The binder covered a largely helical surface of NADH-quinone oxidoreductase subunit E from Pseudomonadota, where aromatic and aliphatic side chains lay among serines and positively charged residues. All structures and binding effects described here came from computational prediction, not laboratory measurement.

Target sequence: MSSVDYCLPPSIKRAIAAWVAKFPKGRQSSAVIMALRLLQQAEGPLQDHHLSAVAAHLDMPMIQVESVFRFYSMFYQQSVGKHVFKVCNSVSCYLRDSEAILSHLEKRLGVARNGITDDGLFTIQETECLGACCQAPCMVVNDSTYHYDLTPEKMDALIDQFKQEAG

Starting binder, 89 residues: GKREALRELLAALEEFGRTSKYARKADYAMDTVRYFLSRDVDDPAVLADMREFAEVLAEIFIENGMPQYGEAGRNVRRAVLRLRRALNN

Structure prediction before any mutation:
């Protein structure tokens, strides 16, 4: 779902309303912890558009919802795409053009580092030495699968493969 | 019993709010405890809501407890555990 027009799911709205009803009129903000918990349980990691929808529903300032969300560690935001490309950017890898690989990925995927592609599939990150500098440029995908001697062409092939697997 | 566990939880949350930079966050949890203290704690619907809320607090203070919650946070943890026990008996 696009973040532009996000609305709380109807079942979540009803569940939140049941909690709101427990409090005096005008005290609906008292339900904010339960509202965030119910939404995270249903949607997984929350993003700013989820928080904005909760703020609107509870008639409370967005900054107050954010404050609660970030204070309690049980709440967390989606931080990465399905495939996280951690490209080594140590000194040795930098000298072997790891920055060119990172720049290519940003252009190819249309996202800055640490961003999530619109399809939710990819995030690009930098990482410290992976212990494979003689095979640089190198990266690890999802902290599990290593790729060596990277080129823009190898990256494009891998991206296409992951897109086909998602489809 | 249940009422005593709720009163202890409220007191622990009050202390947590005094030692926290963001005391308003504790206030939201305290409001919920005050709601339960205003109800018949043996009413099945109230019990179901108390169990759900206690699980959320357990996720915060037991499963995802953070060093910055400090000693006051550990006191809330103990109160949550007592409440869960009272609700299961």
């Amino acid at each position: 779902m696009s973040s532009v027009d996000y609305c709380l799911p109807p079942s979540i709205k009803r569940a939140i309303a049941a909690w709101v009803a427990k409090f005096p009129k005008g005290r609906q903000s008292s339900a904010v912890i339960m509202a965030l918990r119910l939404l995270q349980q249903a949607e997984g990691p929350l993003q700013d558009h989820h928080l904005s929808a909760v703020a609107a529903h509870l008639d409370m300032p967005m900054i107050q919802v954010e404050s609660v969300f970030r204070f309690y560690s049980m709440f967390y935001q989606q931080s990465v795409g399905k495939h996280v490309f951690k490209v080594c950017n140590s000194v040795s890898c930098y000298l072997r053009d790891s920055e060119a690989i990172l720049s290519h990925l940003e252009k190819r995927l249309g996202v800055a580092r640490n961003g999530i592609t619109d399809d939710g599939l990819f995030t690009i990150q930098e990482t410290e030495c992976l212990g494979a500098c003689c095979q640089a440029p190198c990266m690890v995908v999802n902290d599990s699968t290593y790729h060596y001697d990277l080129t823009p062409e190898k990256m494009d092939a891998l991206i296409d493969q992951f897109k086909q697997e998602a489809g | 019993g249940k009422r005593e566990a709720l009163r202890e939880l409220l007191a622990a949350l009050e202390e947590f709010g005094r030692t926290s930079k963001y005391a308003r966050k504790a206030d939201y949890a305290m409001d919920t405890v005050r709601y339960f203290l205003s109800r018949d704690v043996d009413d099945p619907a109230v019990l179901a809501d108390m169990r759900e809320f206690a699980e959320v607090l357990a996720e915060i203070f037991i499963e995802n407890g953070m060093p910055q919650y400090g000693e006051a946070g550990r006191n809330v943890r103990r109160a949550v555990l007592r409440l869960r026990r009272a609700l299961n008996n």

At the start, the binder's second and third helices made most of the contacts. Each variant was built on the baseline, meaning the best design so far, and compared with it.

Carrying tyrosine 35 to serine and glutamate 59 to glutamine, the binder was predicted to attach less firmly. In helix 2, Ser35 replaced the ring's packing against target Lys22 with a hydrogen bond to that residue's backbone. In helix 3, neutral Gln59 still touched target Met74 but lost the salt bridge to target Arg37. Either loss could have been responsible, and neither edit was kept.

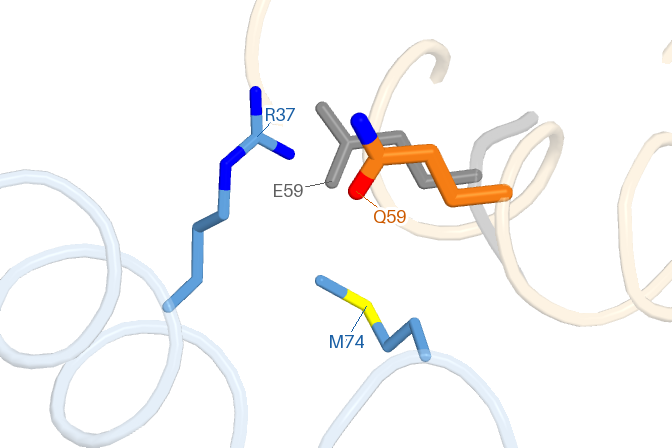
Glutamate 59 to glutamine, with the old side chain gray, the new one orange, and target Arg37 and Met74 blue. Throughout, dashed lines are the polar contacts of just the one model drawn; the text goes by what most predictions agree on, which may be fewer bonds.

Alanine 29 to isoleucine with methionine 66 to arginine gave better predicted binding. In helix 2, Ile29 rested against target Ile33, which alanine had only grazed, while loop residue 66 went from touching target Ser73 to hydrogen bonding with it. Fuller hydrophobic packing or the new bond may have helped, although the binder also shifted and shed some other contacts. This variant became the baseline.

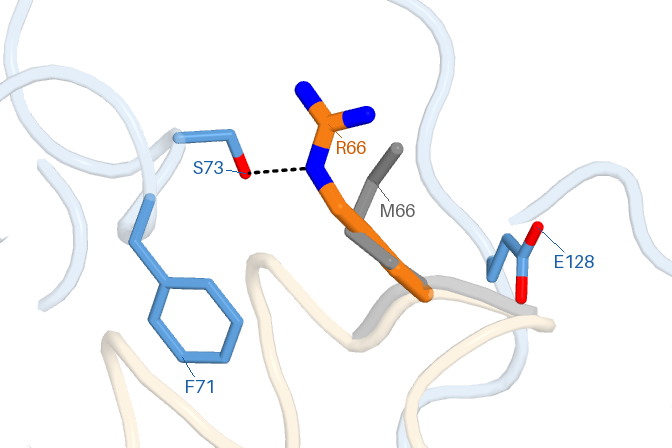
Methionine 66 to arginine near target Phe71, Ser73 and Glu128, with the old binder overlaid on the new pose.

For aspartate 49 to phenylalanine, computed binding was far lower. The new ring in helix 3 lay against target Trp19 and Lys22, but the salt bridge to that lysine disappeared. Aromatic contact apparently could not replace the charge pair, and Asp49 stayed.

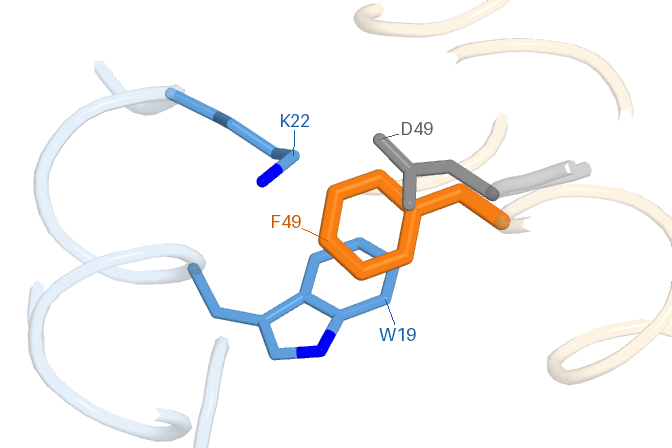
Aspartate 49 to phenylalanine beside target Trp19 and Lys22.

With tyrosine 69 to aspartate, the binder was modelled to bind about as before. This loop position let go of target Phe71, but binder Arg66 picked up contact with the same ring, perhaps compensating. The baseline was unchanged.

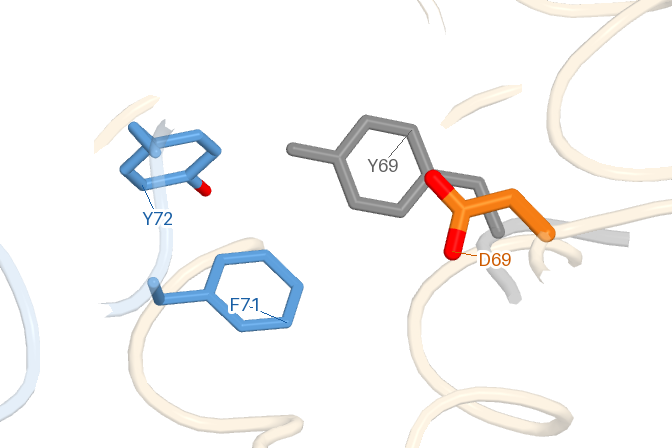
Tyrosine 69 to aspartate near target Phe71 and Tyr72.

When introduced into helix 2, lysine 25 to glutamate improved predicted binding. Glu25 kept the hydrogen bond to target Ser67 and the contact with target Phe71, and touched target Val68 instead of Tyr72. Nearby, binder Asp27 gained a salt bridge to target Arg27, so part of the benefit may have been indirect. The edit was carried forward.

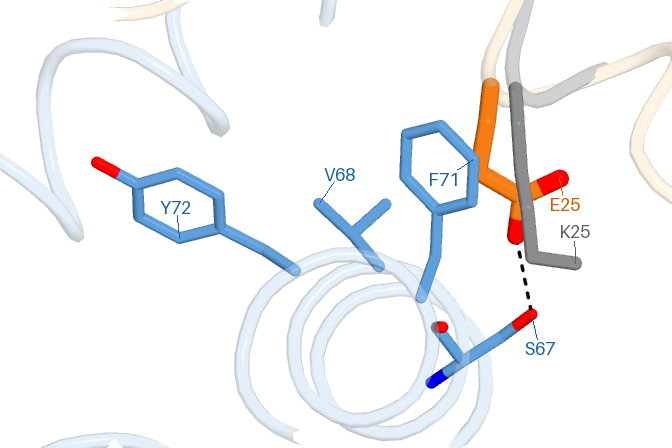
Lysine 25 to glutamate among target Ser67, Val68, Phe71 and Tyr72.

The next variant combined glutamate 25 to aspartate, aspartate 27 to asparagine, isoleucine 60 to methionine and asparagine 64 to arginine. Predicted binding was diminished. The shorter Asp25 lost the hydrogen bond to target Ser67, and neutral Asn27 lost the salt bridge to target Arg27. In helix 3, Met60 and Arg64 added contacts, including with target Met74, but these seemingly did not offset the polar losses. The baseline stood.

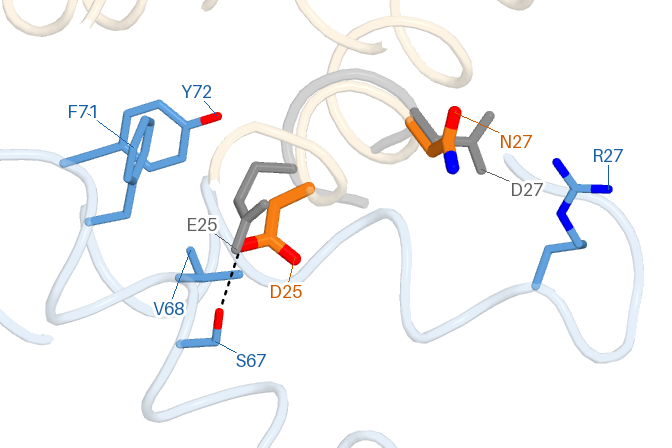
Glutamate 25 to aspartate and aspartate 27 to asparagine, with target Arg27, Ser67, Val68 and Tyr72.

Carrying phenylalanine 16 to valine, tyrosine 28 to histidine, aspartate 31 to tyrosine and phenylalanine 61 to tryptophan, the binder was expected to attach far less firmly. Neither Val16 nor Trp61 held contact with target Phe71, and His28 no longer reached target Val68. Tyr31 kept its neighbours but gave up the salt bridge to target Arg27 and the hydrogen bond to target Ser30. No single cause could be isolated, and all four edits were dropped.

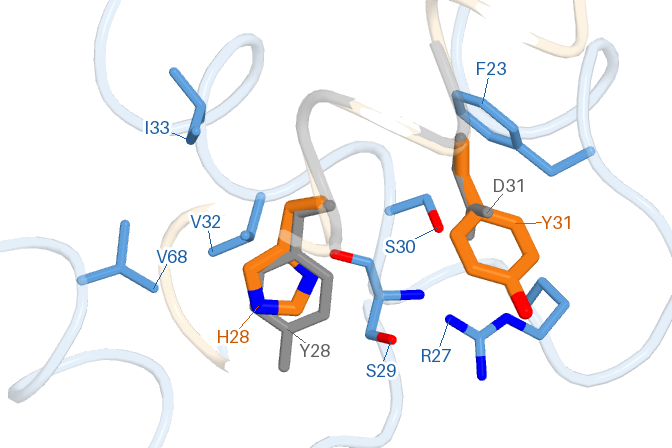
Tyrosine 28 to histidine and aspartate 31 to tyrosine, with target Phe23, Arg27, Ser29, Ser30 and Val68.

Tyrosine 28 to phenylalanine, tyrosine 35 to phenylalanine, asparagine 64 to serine and arginine 66 to lysine together gave worse predicted binding. Both rings kept their partners, Phe28 added target Met60, Ser64 brushed target Ser73, and Lys66 hydrogen bonded to the backbone of target Arg70. These contacts did not explain the decline, and the variant was set aside.

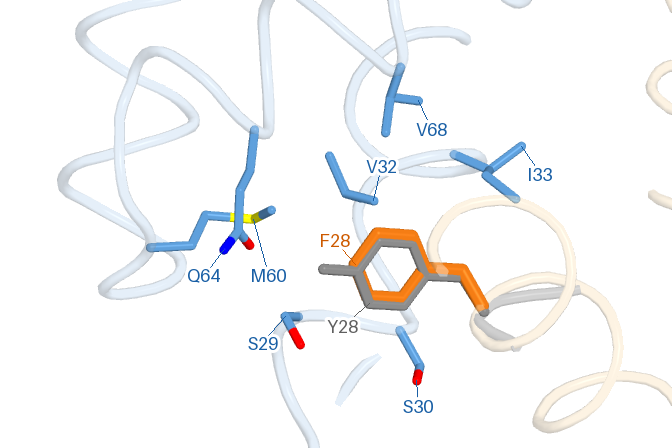
Tyrosine 28 to phenylalanine near target Ser29, Val32, Met60 and Val68, with the old binder overlaid on the new pose.

For tyrosine 22 to tryptophan with arginine 24 to glutamine, computed binding was roughly steady. The larger loop residue Trp22 kept target Phe71 and added target Met74, while Gln24 lost touch with target Gln64. Gain and loss may have cancelled, and neither edit was kept.

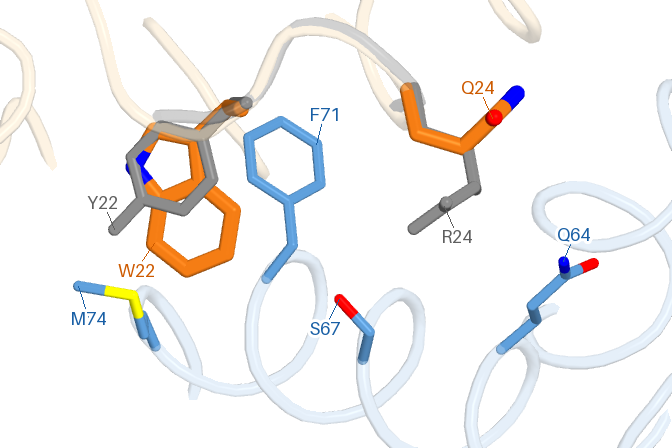
Tyrosine 22 to tryptophan and arginine 24 to glutamine, with target Gln64, Phe71 and Met74.

With isoleucine 60 to leucine, the binder was modelled to bind more loosely. Both side chains leaned on target Tyr72, so the contacts offered no clear reason. Isoleucine's branching may have fitted this aromatic patch better, and it stayed.

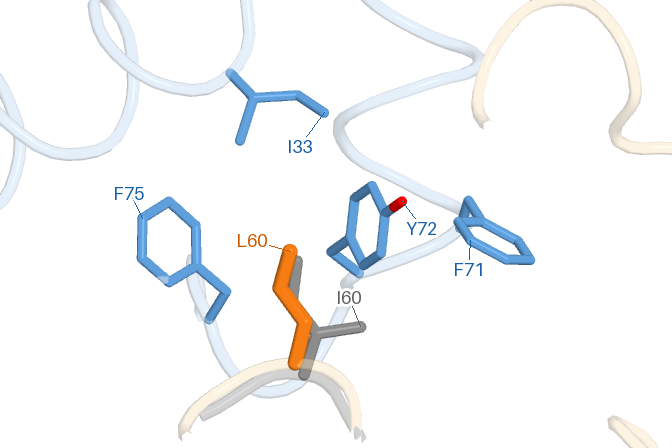
Isoleucine 60 to leucine among target Ile33, Phe71, Tyr72 and Phe75.

When introduced into helix 1, glutamate 14 to arginine had little effect on predicted binding. Neither residue made lasting contact with the target, which probably explained why reversing the charge was tolerated. The baseline kept Glu14.

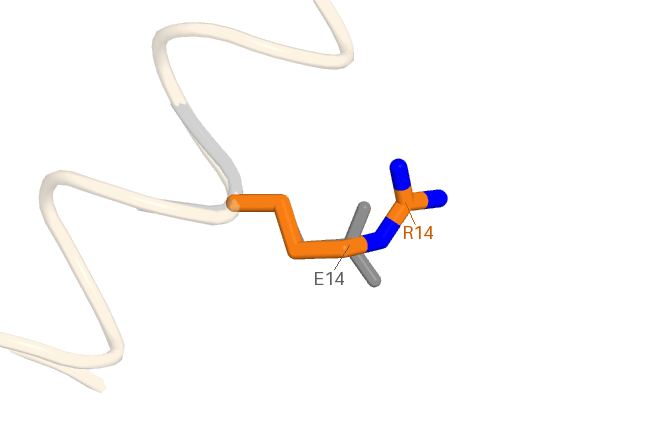
Glutamate 14 to arginine, with the old binder overlaid on the new pose and no target residue close enough to draw.

Another variant combined aspartate 27 to tyrosine, threonine 32 to aspartate, phenylalanine 36 to isoleucine and phenylalanine 53 to tyrosine. Predicted binding was greatly diminished. Tyr27 lost the salt bridge to target Arg27, and Ile36 lost target Trp19, although Tyr53 now lay against it. Asp32 put a charge against target Phe23, probably a poor match for that nonpolar ring. The binder also shifted, and the edits were discarded.

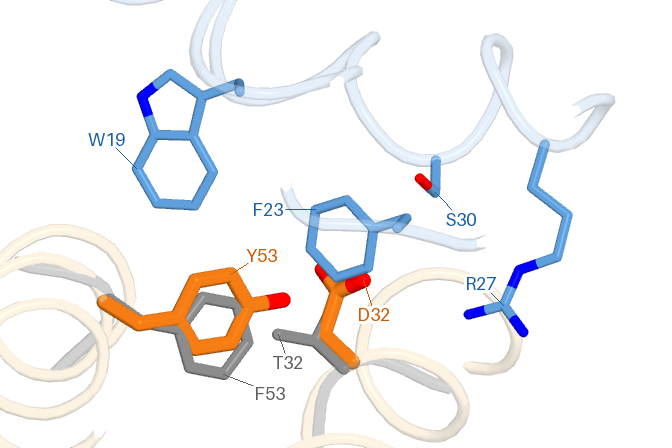
Threonine 32 to aspartate and phenylalanine 53 to tyrosine near target Trp19 and Phe23, with the old binder overlaid on the new pose.

Carrying phenylalanine 16 to lysine and glutamine 68 to phenylalanine, the binder was expected to attach about as firmly. Binder positions 16 and 69 lost target Phe71, while loop residues Phe68 and Pro67 took it up. One set of nonpolar contacts apparently stood in for another. The baseline remained.

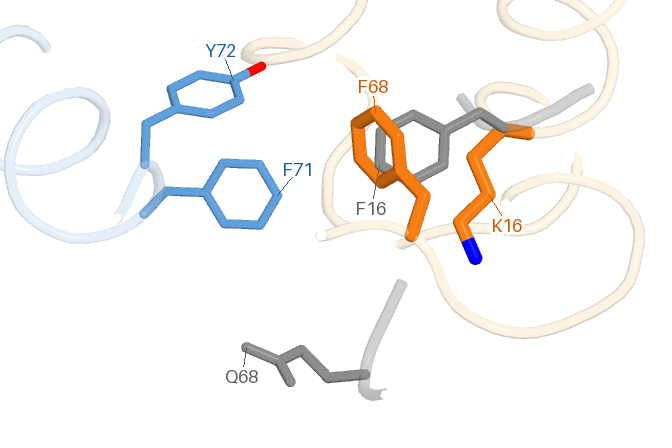
Glutamine 68 to phenylalanine and phenylalanine 16 to lysine near target Phe71 and Tyr72, with the old binder overlaid on the new pose.

Leucine 13 to isoleucine, arginine 24 to methionine, valine 46 to isoleucine and glutamate 52 to glutamine together gave better predicted binding. Positions 13 and 46 stayed off the interface, while Met24 and Gln52 kept the existing contacts with target Gln64 and Met34, respectively. Elsewhere in helix 3, Arg51 met target Tyr146, and Glu55 hydrogen bonded to that tyrosine and touched target Asp143. The benefit may therefore have been indirect, and no one edit could be credited. All four entered the baseline.

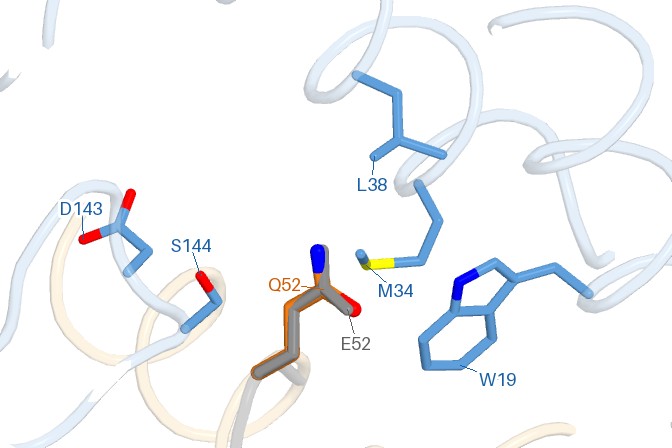
Glutamate 52 to glutamine near target Trp19, Met34 and Asp143, with the old binder overlaid on the new pose.

For phenylalanine 53 to methionine, computed binding was lower. Met53 only skimmed target Met34, where the ring had rested, and the binder shifted, separating its Arg51 from target Tyr146. The rigid ring may have helped seat helix 3, and it was retained.

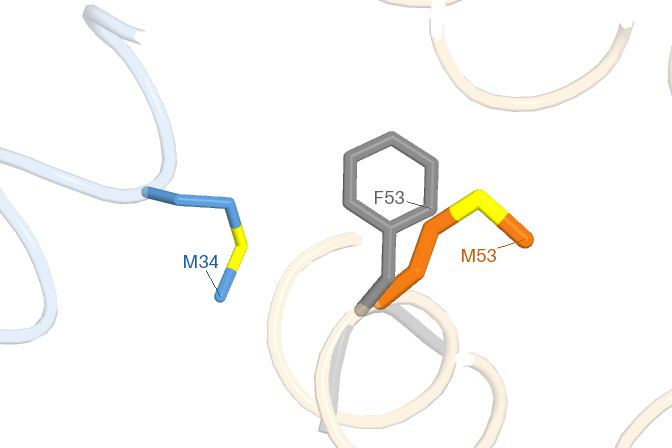
Phenylalanine 53 to methionine beside target Met34, with the old binder overlaid on the new pose.

With methionine 24 to arginine, tyrosine 28 to arginine, glutamate 55 to leucine and asparagine 88 to arginine, the binder was modelled to bind far more loosely. Arg24 scarcely reached target Gln64. Arg28 hydrogen bonded to that glutamine but left the hydrophobic target residues Val32 and Val68. Leu55 lost the hydrogen bond to target Tyr146, and Arg88 in helix 4 lost those to target Tyr148 and the target Leu130 backbone. These losses, accompanied by a shifted pose, probably added up, and the baseline stood.

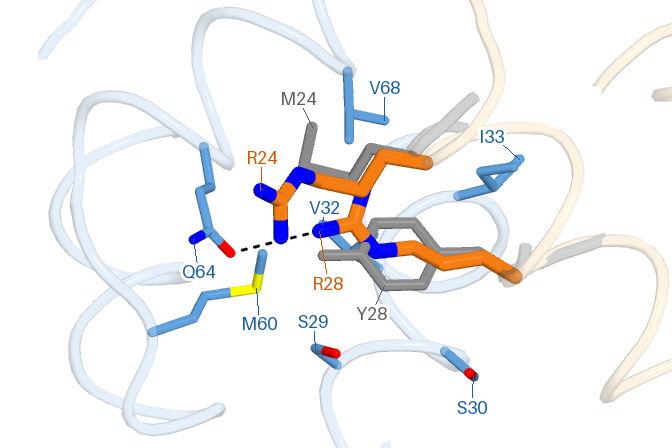
Tyrosine 28 to arginine and methionine 24 to arginine, with target Ser30, Val32, Gln64 and Val68.

The best design overall carried Ile13, Met24, Glu25, Ile29, Ile46, Gln52 and Arg66. It was predicted to bind far better than the start, with a confidently modelled interface.

Final sequence: GKREALRELLAAIEEFGRTSKYAMEADYIMDTVRYFLSRDVDDPAILADMRQFAEVLAEIFIENGRPQYGEAGRNVRRAVLRLRRALNN

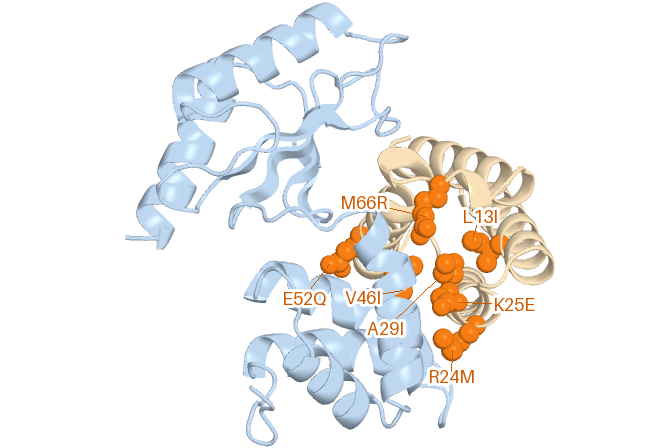
The final complex, with the target pale blue, the binder pale orange and side chains that differ from the start as orange spheres.

The predictions favored acidic binder residues facing the target's positive charges: Asp27 and Asp31 at target Arg27, Asp49 at target Lys22, and Glu59 at target Arg37 and Lys86. Among these, they favored well-fitted aromatic or branched side chains: Tyr28 on target Val32 and Val68, Ile29 on target Ile33, Phe36 on target Trp19, Phe53 on target Met34, and Ile60 on target Tyr72. Hydrogen bonds from binder Glu25, Glu55 and Asn88 to target Ser67, Tyr146 and Tyr148, respectively, extended the interface, while target Phe71 accepted cover from several binder positions.

Single edits supported glutamate over lysine at binder position 25 and argued against phenylalanine at 49, methionine at 53 and leucine at 60; the other preferences rested on grouped edits and modelled contacts. The main things to avoid were trading a salt bridge for bulk and, less certainly, putting a charge where an uncharged side chain covered a hydrophobic patch.